# Substitutions in an antibody Fv modelled against a Hypholoma sublateritium protein

The target is a fungal-type protein kinase domain-containing protein from Hypholoma sublateritium, possibly a single domain of it.

Target sequence: MVQLIGYRFNGPNLCRLAKGMVGQDCTVLLAALGLILEEFEERPDGFRIEAIPPPDNDPLAEDVNIIFVIWASSRREPIPFKKVRRLPRMQEAKDFLRDKGFPEIDQWRLIRTYLD

Starting Fv, with heavy (HC) and light (LC) chains each numbered sequentially: VH: EVQLQESGPSLVKPSQTLSLTCSVTGDKVTSDVWSWIRKFPGNKLEYMGYILQNGHTHYHPSLKSRISITRDTSKNQYYLQLNSVTTEDTATYYCASINYPVWGAGTTVTVSS VL: DIVLTQSPATLSVTPGDSVSLSCRASQSVSWILHWYQQKSHESPRLLIKYATKLDSGIPSRFSGSGSGTDFTLSINSVETEDFGMYFCQQVYRSAYTFGGGTKLEIK

Predicted structure:
Amino acid sequence: MVQLIGYRFNGPNLCRLAKGMVGQDCTVLLAALGLILEEFEERPDGFRIEAIPPPDNDPLAEDVNIIFVIWASSRREPIPFKKVRRLPRMQEAKDFLRDKGFPEIDQWRLIRTYLD
Amino acid sequence: EVQLQESGPSLVKPSQTLSLTCSVTGDKVTSDVWSWIRKFPGNKLEYMGYILQNGHTHYHPSLKSRISITRDTSKNQYYLQLNSVTTEDTATYYCASINYPVWGAGTTVTVSS
Amino acid sequence: DIVLTQSPATLSVTPGDSVSLSCRASQSVSWILHWYQQKSHESPRLLIKYATKLDSGIPSRFSGSGSGTDFTLSINSVETEDFGMYFCQQVYRSAYTFGGGTKLEIK
Repeated sequence: MVQLIGYRFNGPNLCRLAKGMVGQDCTVLLAALGLILEEFEERPDGFRIEAIPPPDNDPLAEDVNIIFVIWASSRREPIPFKKVRRLPRMQEAKDFLRDKGFPEIDQWRLIRTYLD
Repeated sequence: EVQLQESGPSLVKPSQTLSLTCSVTGDKVTSDVWSWIRKFPGNKLEYMGYILQNGHTHYHPSLKSRISITRDTSKNQYYLQLNSVTTEDTATYYCASINYPVWGAGTTVTVSS
Repeated sequence: DIVLTQSPATLSVTPGDSVSLSCRASQSVSWILHWYQQKSHESPRLLIKYATKLDSGIPSRFSGSGSGTDFTLSINSVETEDFGMYFCQQVYRSAYTFGGGTKLEIK
């Protein structure tokens, strides 16, 4: 079990991320996911993504979701978001995402999820 | 209702180019991501590649040197070209949308002398 | 490339039996896995998307479970129209690989 903290991308934002990463317009979520996963394979800057389930309580939630990972831990105990926001990695992640077409990233909220 | 129909030759000689057409009805060929998939004798399926809404393509790495997927917006069609075929390319070829998905009925192509 | 291994290769059953078909991935595909049925001389038909979501119009006797590397398609009370081939497909990584298939046949 791995605790992940980062930013969720789904729907139009997933397609926008794909465009920022590879320069290709795509409105089909599965194609966008495939392109993004290839771009995040073996990155030298260490940034990574993980596919994650849609939110449990939303029957209209997009089926395809990823987390852009800022923090990962094998421990179950939830780390406070305040501690994650202090990491140098947090600013590096924001700078990266602004460069990929998300100038509004400072307004985004962190999410926590657990993967088996 | 989106429908896909493959057309092309049923027999191709080794070393030649296999060319197939997919005719799309019920949607515009520019409105989705369209793919080619094939089923070999022995019931193995292979995802060959696709063409994006902006016309860019992605291909299975094993086919990249000899495959081309293109489209014609005026005819509402997209195409498969597979160069330098061998008997190992004998298969049933399907066009398919990624989004729905919807598959065509398939067309069987035999590569033989 | 991600390899999907389906088992068993052939499953012989009597109508009314309940069965489970396995699909195992060589590395995690999270939950981004689809199940298809293909009958002789027909195109593949989508049954289950995203490991567990029943596609529109598919009978409720079909269900899917699993995530990561281990996935299962279950059929409660097999009907005569259910005989044919079943494929899993991962759409998590490019090359969108298919499993080798399971043939469901009448005993």

All structures and effects on binding described here are computed estimates, plausible but not measured.

## LC S30E

LC Ser30, in CDR-L1, only grazes target Ala51. S30E leads to a large loss of predicted affinity, and the mutant cannot be placed reliably on the target. The slight original contact does not explain this, although a longer, acidic side chain may be unwelcome near target Glu50.

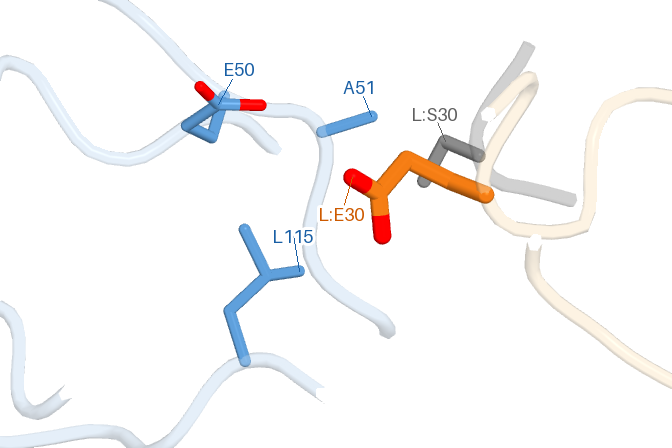
LC S30E near target Glu50, Ala51 and Leu115, with the old side chain in gray, the new one in orange and target residues in blue. Dashes in these pictures mark polar contacts in a single prediction; the text follows the consensus of the predictions, so the two can differ.

## HC L52M/LC Y92H

HC Leu52 (CDR-H2) rests against target Gln24, and LC Tyr92 (CDR-L3) against target Leu37 and Ala51. Relative to the working design, still the starting Fv, the mutant is predicted to be a much poorer binder. No dependable binding mode emerges. The smaller, more polar histidine may cover the nonpolar patch less well, but the two effects cannot be separated.

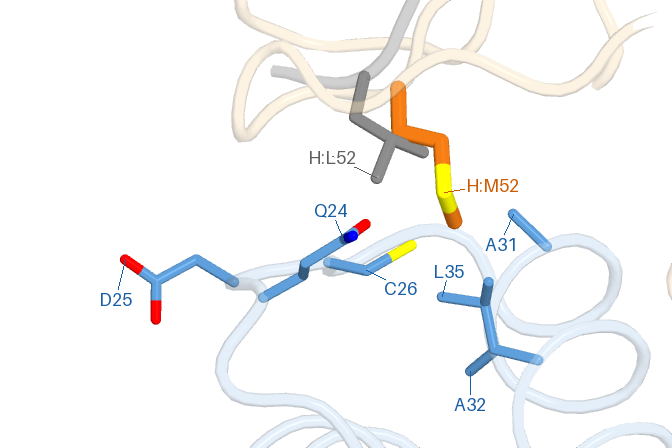
HC L52M, overlaid on the earlier pose, with target Gln24, Cys26, Ala31 and Leu35.

## HC Y50L/LC Y92V

HC Tyr50 (CDR-H2) contacts Ala31 in a target helix, while LC Tyr92 spans target Leu37 and Ala51. Compared with the working design, modelled binding is far worse, and the orientation of the Fv is uncertain. Both mutants lacking LC Tyr92 fare badly, which suggests that its large ring matters, though each carries a second substitution.

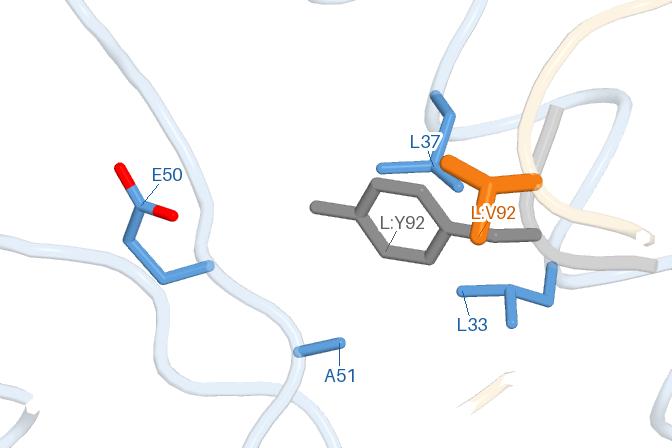
LC Y92V, overlaid on the earlier pose, with target Leu33, Leu37, Glu50 and Ala51.

## HC Q53L

Consider HC Gln53 (CDR-H2), which lies against target Thr27 and hydrogen-bonds to both its side chain and its backbone. Q53L hurts predicted binding and leaves the complex poorly defined. Leucine offers similar bulk without an amide, so the lost hydrogen bonds are a likely cause.

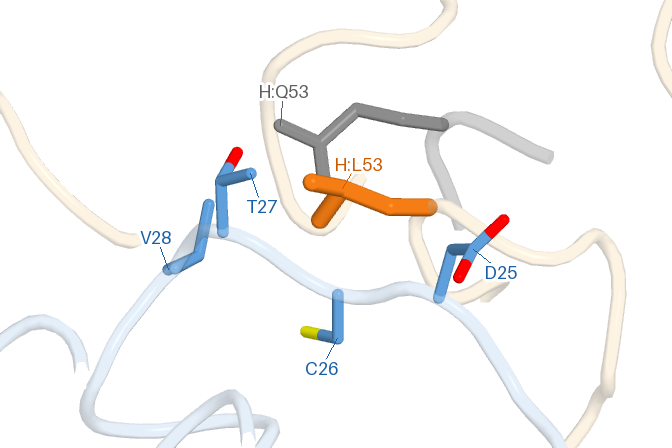
HC Q53L, overlaid on the earlier pose, with target Asp25, Cys26, Thr27 and Val28.

## LC I32V

LC Ile32 (CDR-L1) makes only marginal contact with target Leu30 and Leu33. I32V brings a steep drop in predicted affinity, with no trustworthy docking arrangement. The contacts hardly account for such an effect from one methylene group. The position may need a minimum of hydrophobic bulk.

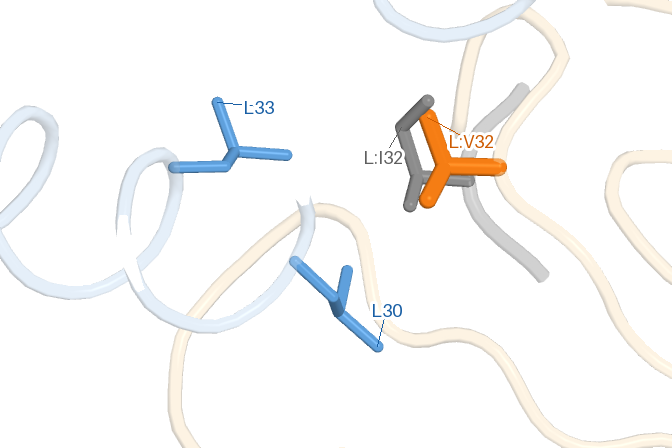
LC I32V beside target Leu30 and Leu33.

## HC Q53G

This substitution removes the HC Gln53 side chain, which packs and hydrogen-bonds at target Thr27. Against the working design, Q53G is predicted to give a much weaker binder, and its placement is unresolved. Glycine sacrifices packing as well as polar contacts and may loosen the loop, which could explain why the penalty exceeds that of leucine.

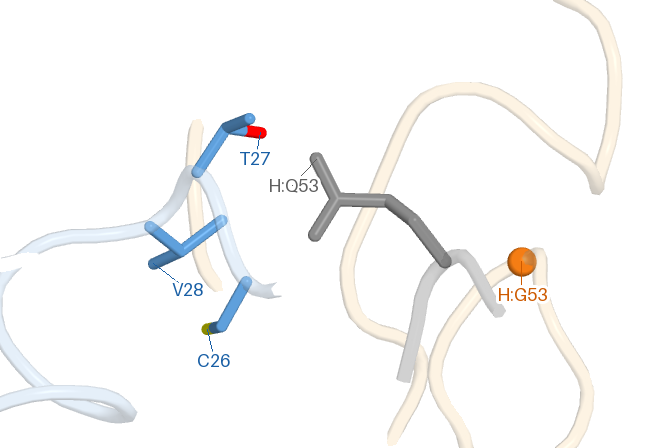
HC Q53G, overlaid on the earlier pose, with target Cys26, Thr27 and Val28.

## HC N99K/LC S94R

HC Asn99 (CDR-H3) sits against target Val28, and LC Ser94 (CDR-L3) just reaches target Glu38. In comparison with the working design, the mutant's computed binding is better, and both substitutions are carried forward.

HC Lys99 keeps the Val28 contact, while LC Arg94 forms a salt bridge with Glu38. HC Val33 and Gln53 gain contacts with target Ala31 and Cys26, respectively, and LC Trp31 loses target Pro54. Charge pairing is a plausible source of the gain, but neither substitution is tested alone.

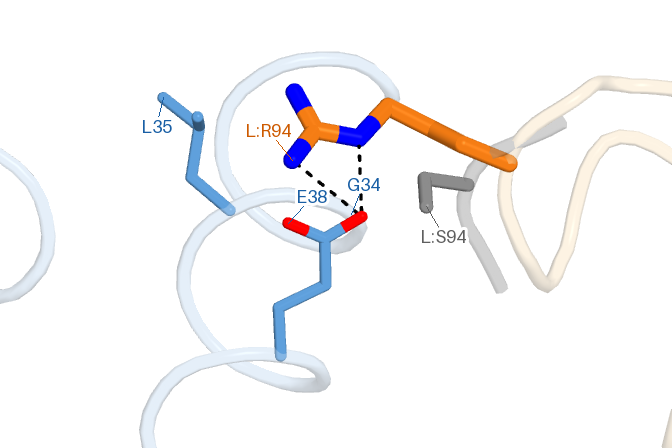
LC S94R with target Gly34, Leu35 and Glu38.

## LC W31Y

LC Trp31 (CDR-L1) now lies on target Ile52, Pro53 and Val64. W31Y greatly helps predicted binding and joins the working design.

The tyrosine packs along target Ala51, Ile52, Pro53 and Pro54 and hydrogen-bonds to the backbone of target Ile52, Asp63 and Asn65. LC Ser30 also gains a hydrogen bond to the target Ala51 backbone, although HC Val33 loses target Ala31. Tyrosine probably suits these loops because it combines a ring for proline packing with a hydroxyl for exposed backbone groups.

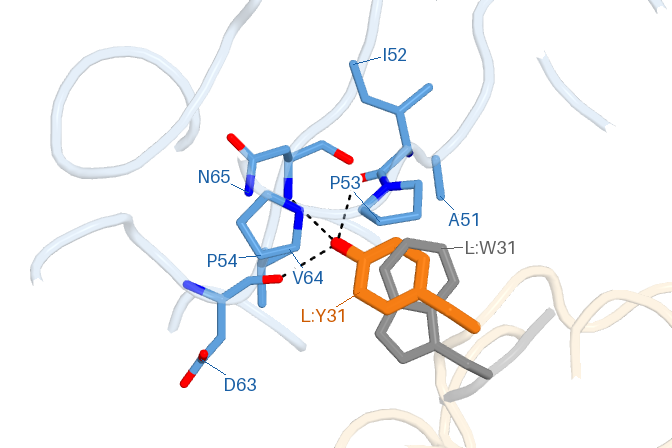
LC W31Y among target Ala51 to Pro54 and Asp63 to Asn65.

## HC I98F/LC Y31N

HC Ile98 (CDR-H3) contacts target Leu30 at this stage, and LC Tyr31 holds the loop contacts just described. The pair produces a large fall in predicted affinity.

HC Phe98 still meets Leu30, but LC Asn31 has no persistent partner. The LC Ser30 hydrogen bond and the salt bridge from LC Lys53 to target Asp63 also disappear, despite new contacts from HC Val33 and Leu52. Loss of the tyrosine is the likelier cause, though a cost from Phe98 is not excluded.

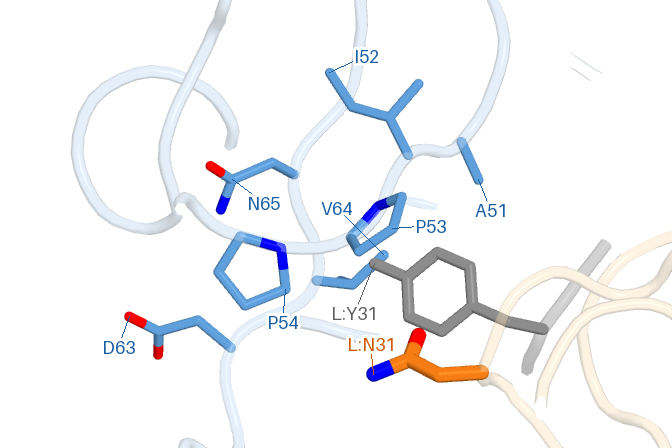
LC Y31N with target Ala51 to Pro54 and Asp63 to Asn65.

## HC N54D

HC Asn54 (CDR-H2) touches and hydrogen-bonds to target Gln24. N54D is predicted to make the Fv a better binder, and the mutant becomes the working design.

The aspartate instead packs against target Asp25 and hydrogen-bonds to its backbone, despite the proximity of like charges. HC Leu52 and His58 engage target Gln24 and HC Val33 regains target Ala31, while HC Gln53 loses its bonds to the backbone of target Thr27 and Val28. The benefit may come from this wider rearrangement as much as from the new bond.

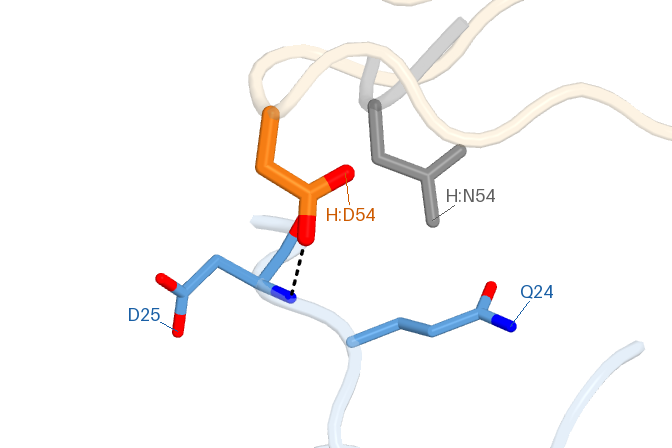
HC N54D beside target Gln24 and Asp25.

## HC D54H/LC Y96F

HC Asp54 bonds to the target Asp25 backbone, and LC Tyr96 (CDR-L3) brushes target Leu30, Ala31 and Gly34. Set against the working design, the mutant is computed to bind far worse.

HC His54 shifts to target Gln24, which HC Leu52 and His56 no longer touch, and LC Phe96 makes no stable contact. Removing the like-charge pair is evidently not enough. The tyrosine hydroxyl may also matter, since Tyr96 hydrogen-bonds to the target Leu30 backbone in the starting Fv.

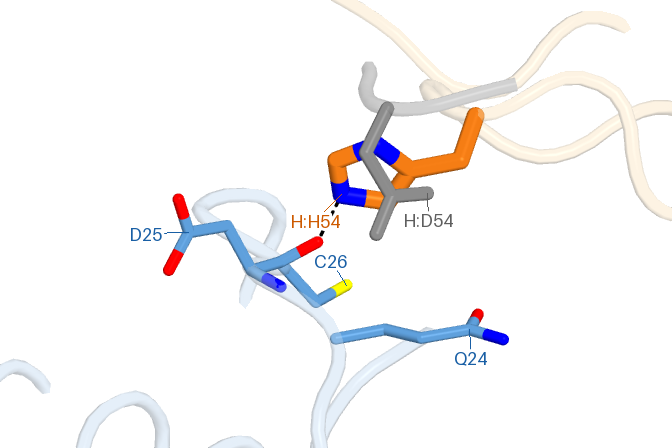
HC D54H with target Gln24, Asp25 and Cys26.

## LC I32F

In the working design, LC Ile32 packs against target Leu33. I32F leaves predicted binding essentially unchanged and is not kept.

The ring reaches target Leu30, Leu33, Ala51 and Val64, but LC Tyr50 loses target Leu30, so the gain may be offset. Alongside I32V, this suggests that added bulk is tolerated better than trimming.

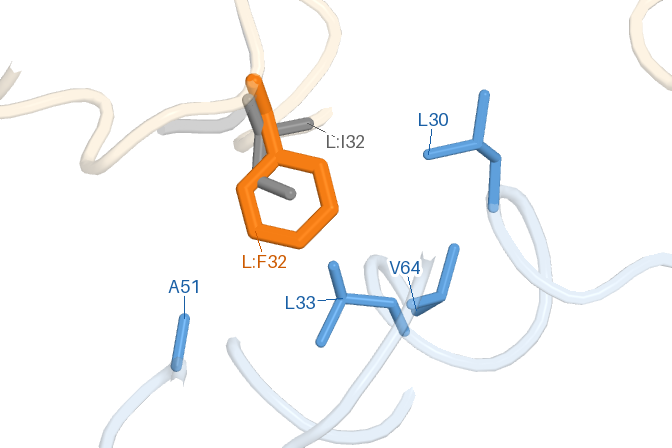
LC I32F with target Leu30, Leu33, Ala51 and Val64.

## LC H34V

LC His34 (CDR-L1) is in slight contact with target Leu30. H34V lowers predicted affinity. The valine has no lasting contact with the target, but so small a change explains little. Histidine may help support the neighbouring binder loops.

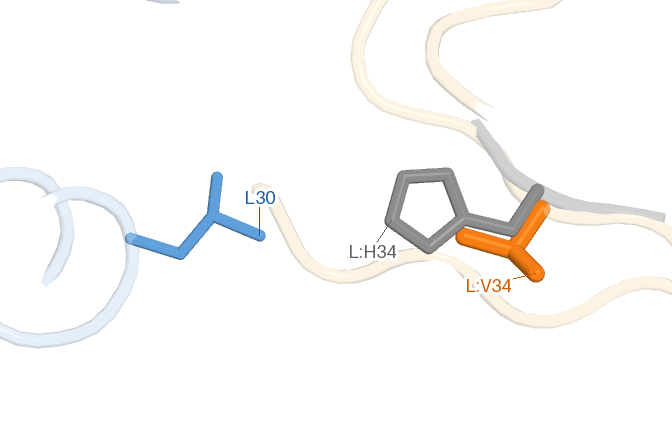
LC H34V near target Leu30.

## HC Q53P/D54I

HC Gln53 contacts target Cys26 and hydrogen-bonds to target Thr27, while HC Asp54 engages target Asp25. The mutant is predicted to be a poorer binder than the working design.

HC Pro53 only skims target Val28, and HC Ile54 rests on target Gln24. HC Leu52 and His58 lose Gln24, and HC Ile98 loses Val28. Neither new side chain can hydrogen-bond, a probable handicap at this polar loop, although their shares are unknown.

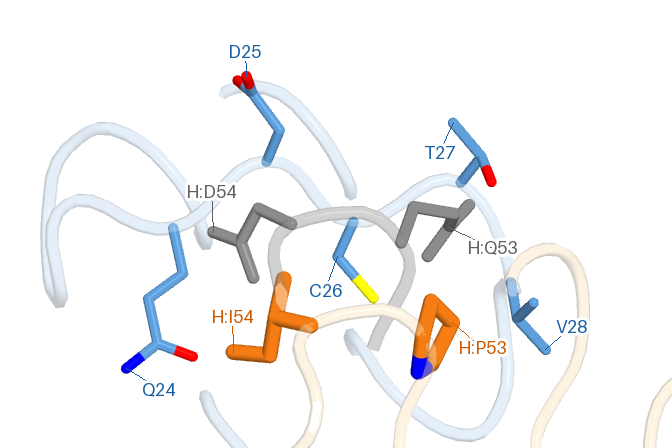
HC Q53P/D54I along target Gln24 to Val28.

## HC L52G

HC Leu52 lies against target Gln24 and Cys26. Modelled binding of L52G is about equal to that of the working design, which is retained.

Glycine makes no sustained contact, HC Asp54 releases target Asp25, and HC Val33 loses target Ala31. However, HC Gln53 recovers hydrogen bonds to the backbone of target Thr27 and Val28, which may compensate. This tolerance points tentatively to LC Y92H as the problem in the L52M/Y92H mutant, though methionine could carry its own cost.

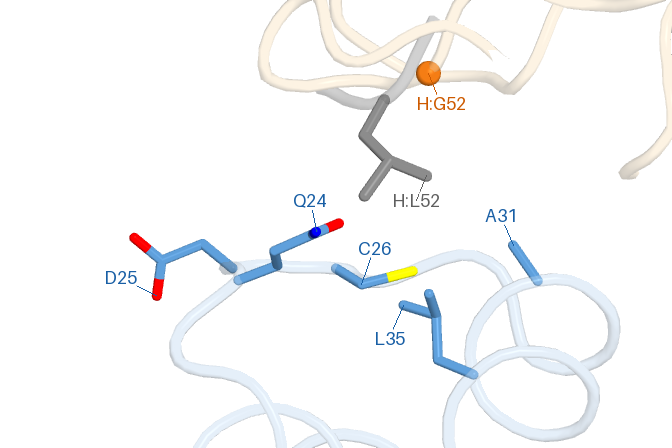
HC L52G with target Gln24, Asp25, Cys26, Ala31 and Leu35.

## HC N54D/N99K and LC W31Y/S94R

The best design overall carries these four substitutions. It is predicted to bind far better than the starting Fv, and its interface is modelled with confidence.

Final sequence: VH: EVQLQESGPSLVKPSQTLSLTCSVTGDKVTSDVWSWIRKFPGNKLEYMGYILQDGHTHYHPSLKSRISITRDTSKNQYYLQLNSVTTEDTATYYCASIKYPVWGAGTTVTVSS VL: DIVLTQSPATLSVTPGDSVSLSCRASQSVSYILHWYQQKSHESPRLLIKYATKLDSGIPSRFSGSGSGTDFTLSINSVETEDFGMYFCQQVYRRAYTFGGGTKLEIK

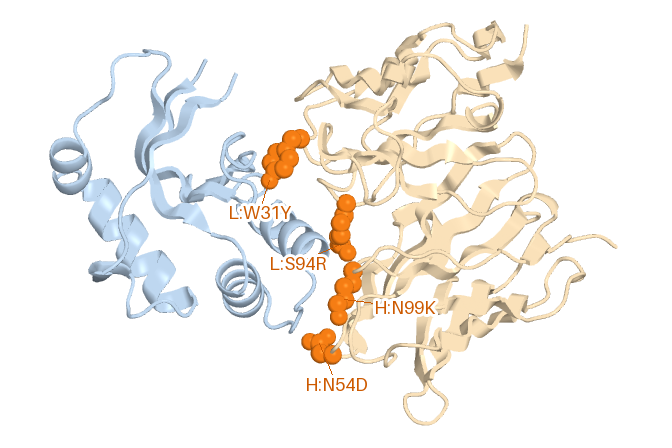
The final complex, with the target in pale blue, the binder in pale orange and the substituted side chains as orange spheres.

## What the predictions favor

The predictions favor tyrosine at LC 31, where it packs on target Ala51 to Pro54 and bonds to the loop backbone. They also favor basic residues opposite the target's acids: LC Lys53 at Asp63, Arg93 at Glu41 and Arg94 at Glu38. Of these, only Arg94 is tested, together with HC Lys99.

The target's Gln24 to Thr27 loop appears to want hydrogen-bonding partners, supplied by HC Gln53, Asp54 and His58. Nonpolar packing covers target Val28 (HC Val33, Ile98 and Lys99), Leu30 (LC Tyr50 and Val91), Leu33 (LC Ile32) and Leu37 (LC Tyr92). Glycine at HC 52 and phenylalanine at LC 32 are each tolerated without predicted gain.

Substitutions to avoid are glutamate at LC 30, valine at LC 32 or 34, and leucine or glycine at HC 53. Evidence from double mutants also argues, less firmly, against replacing HC Tyr50 or Asp54, or LC Tyr31, Tyr92 or Tyr96.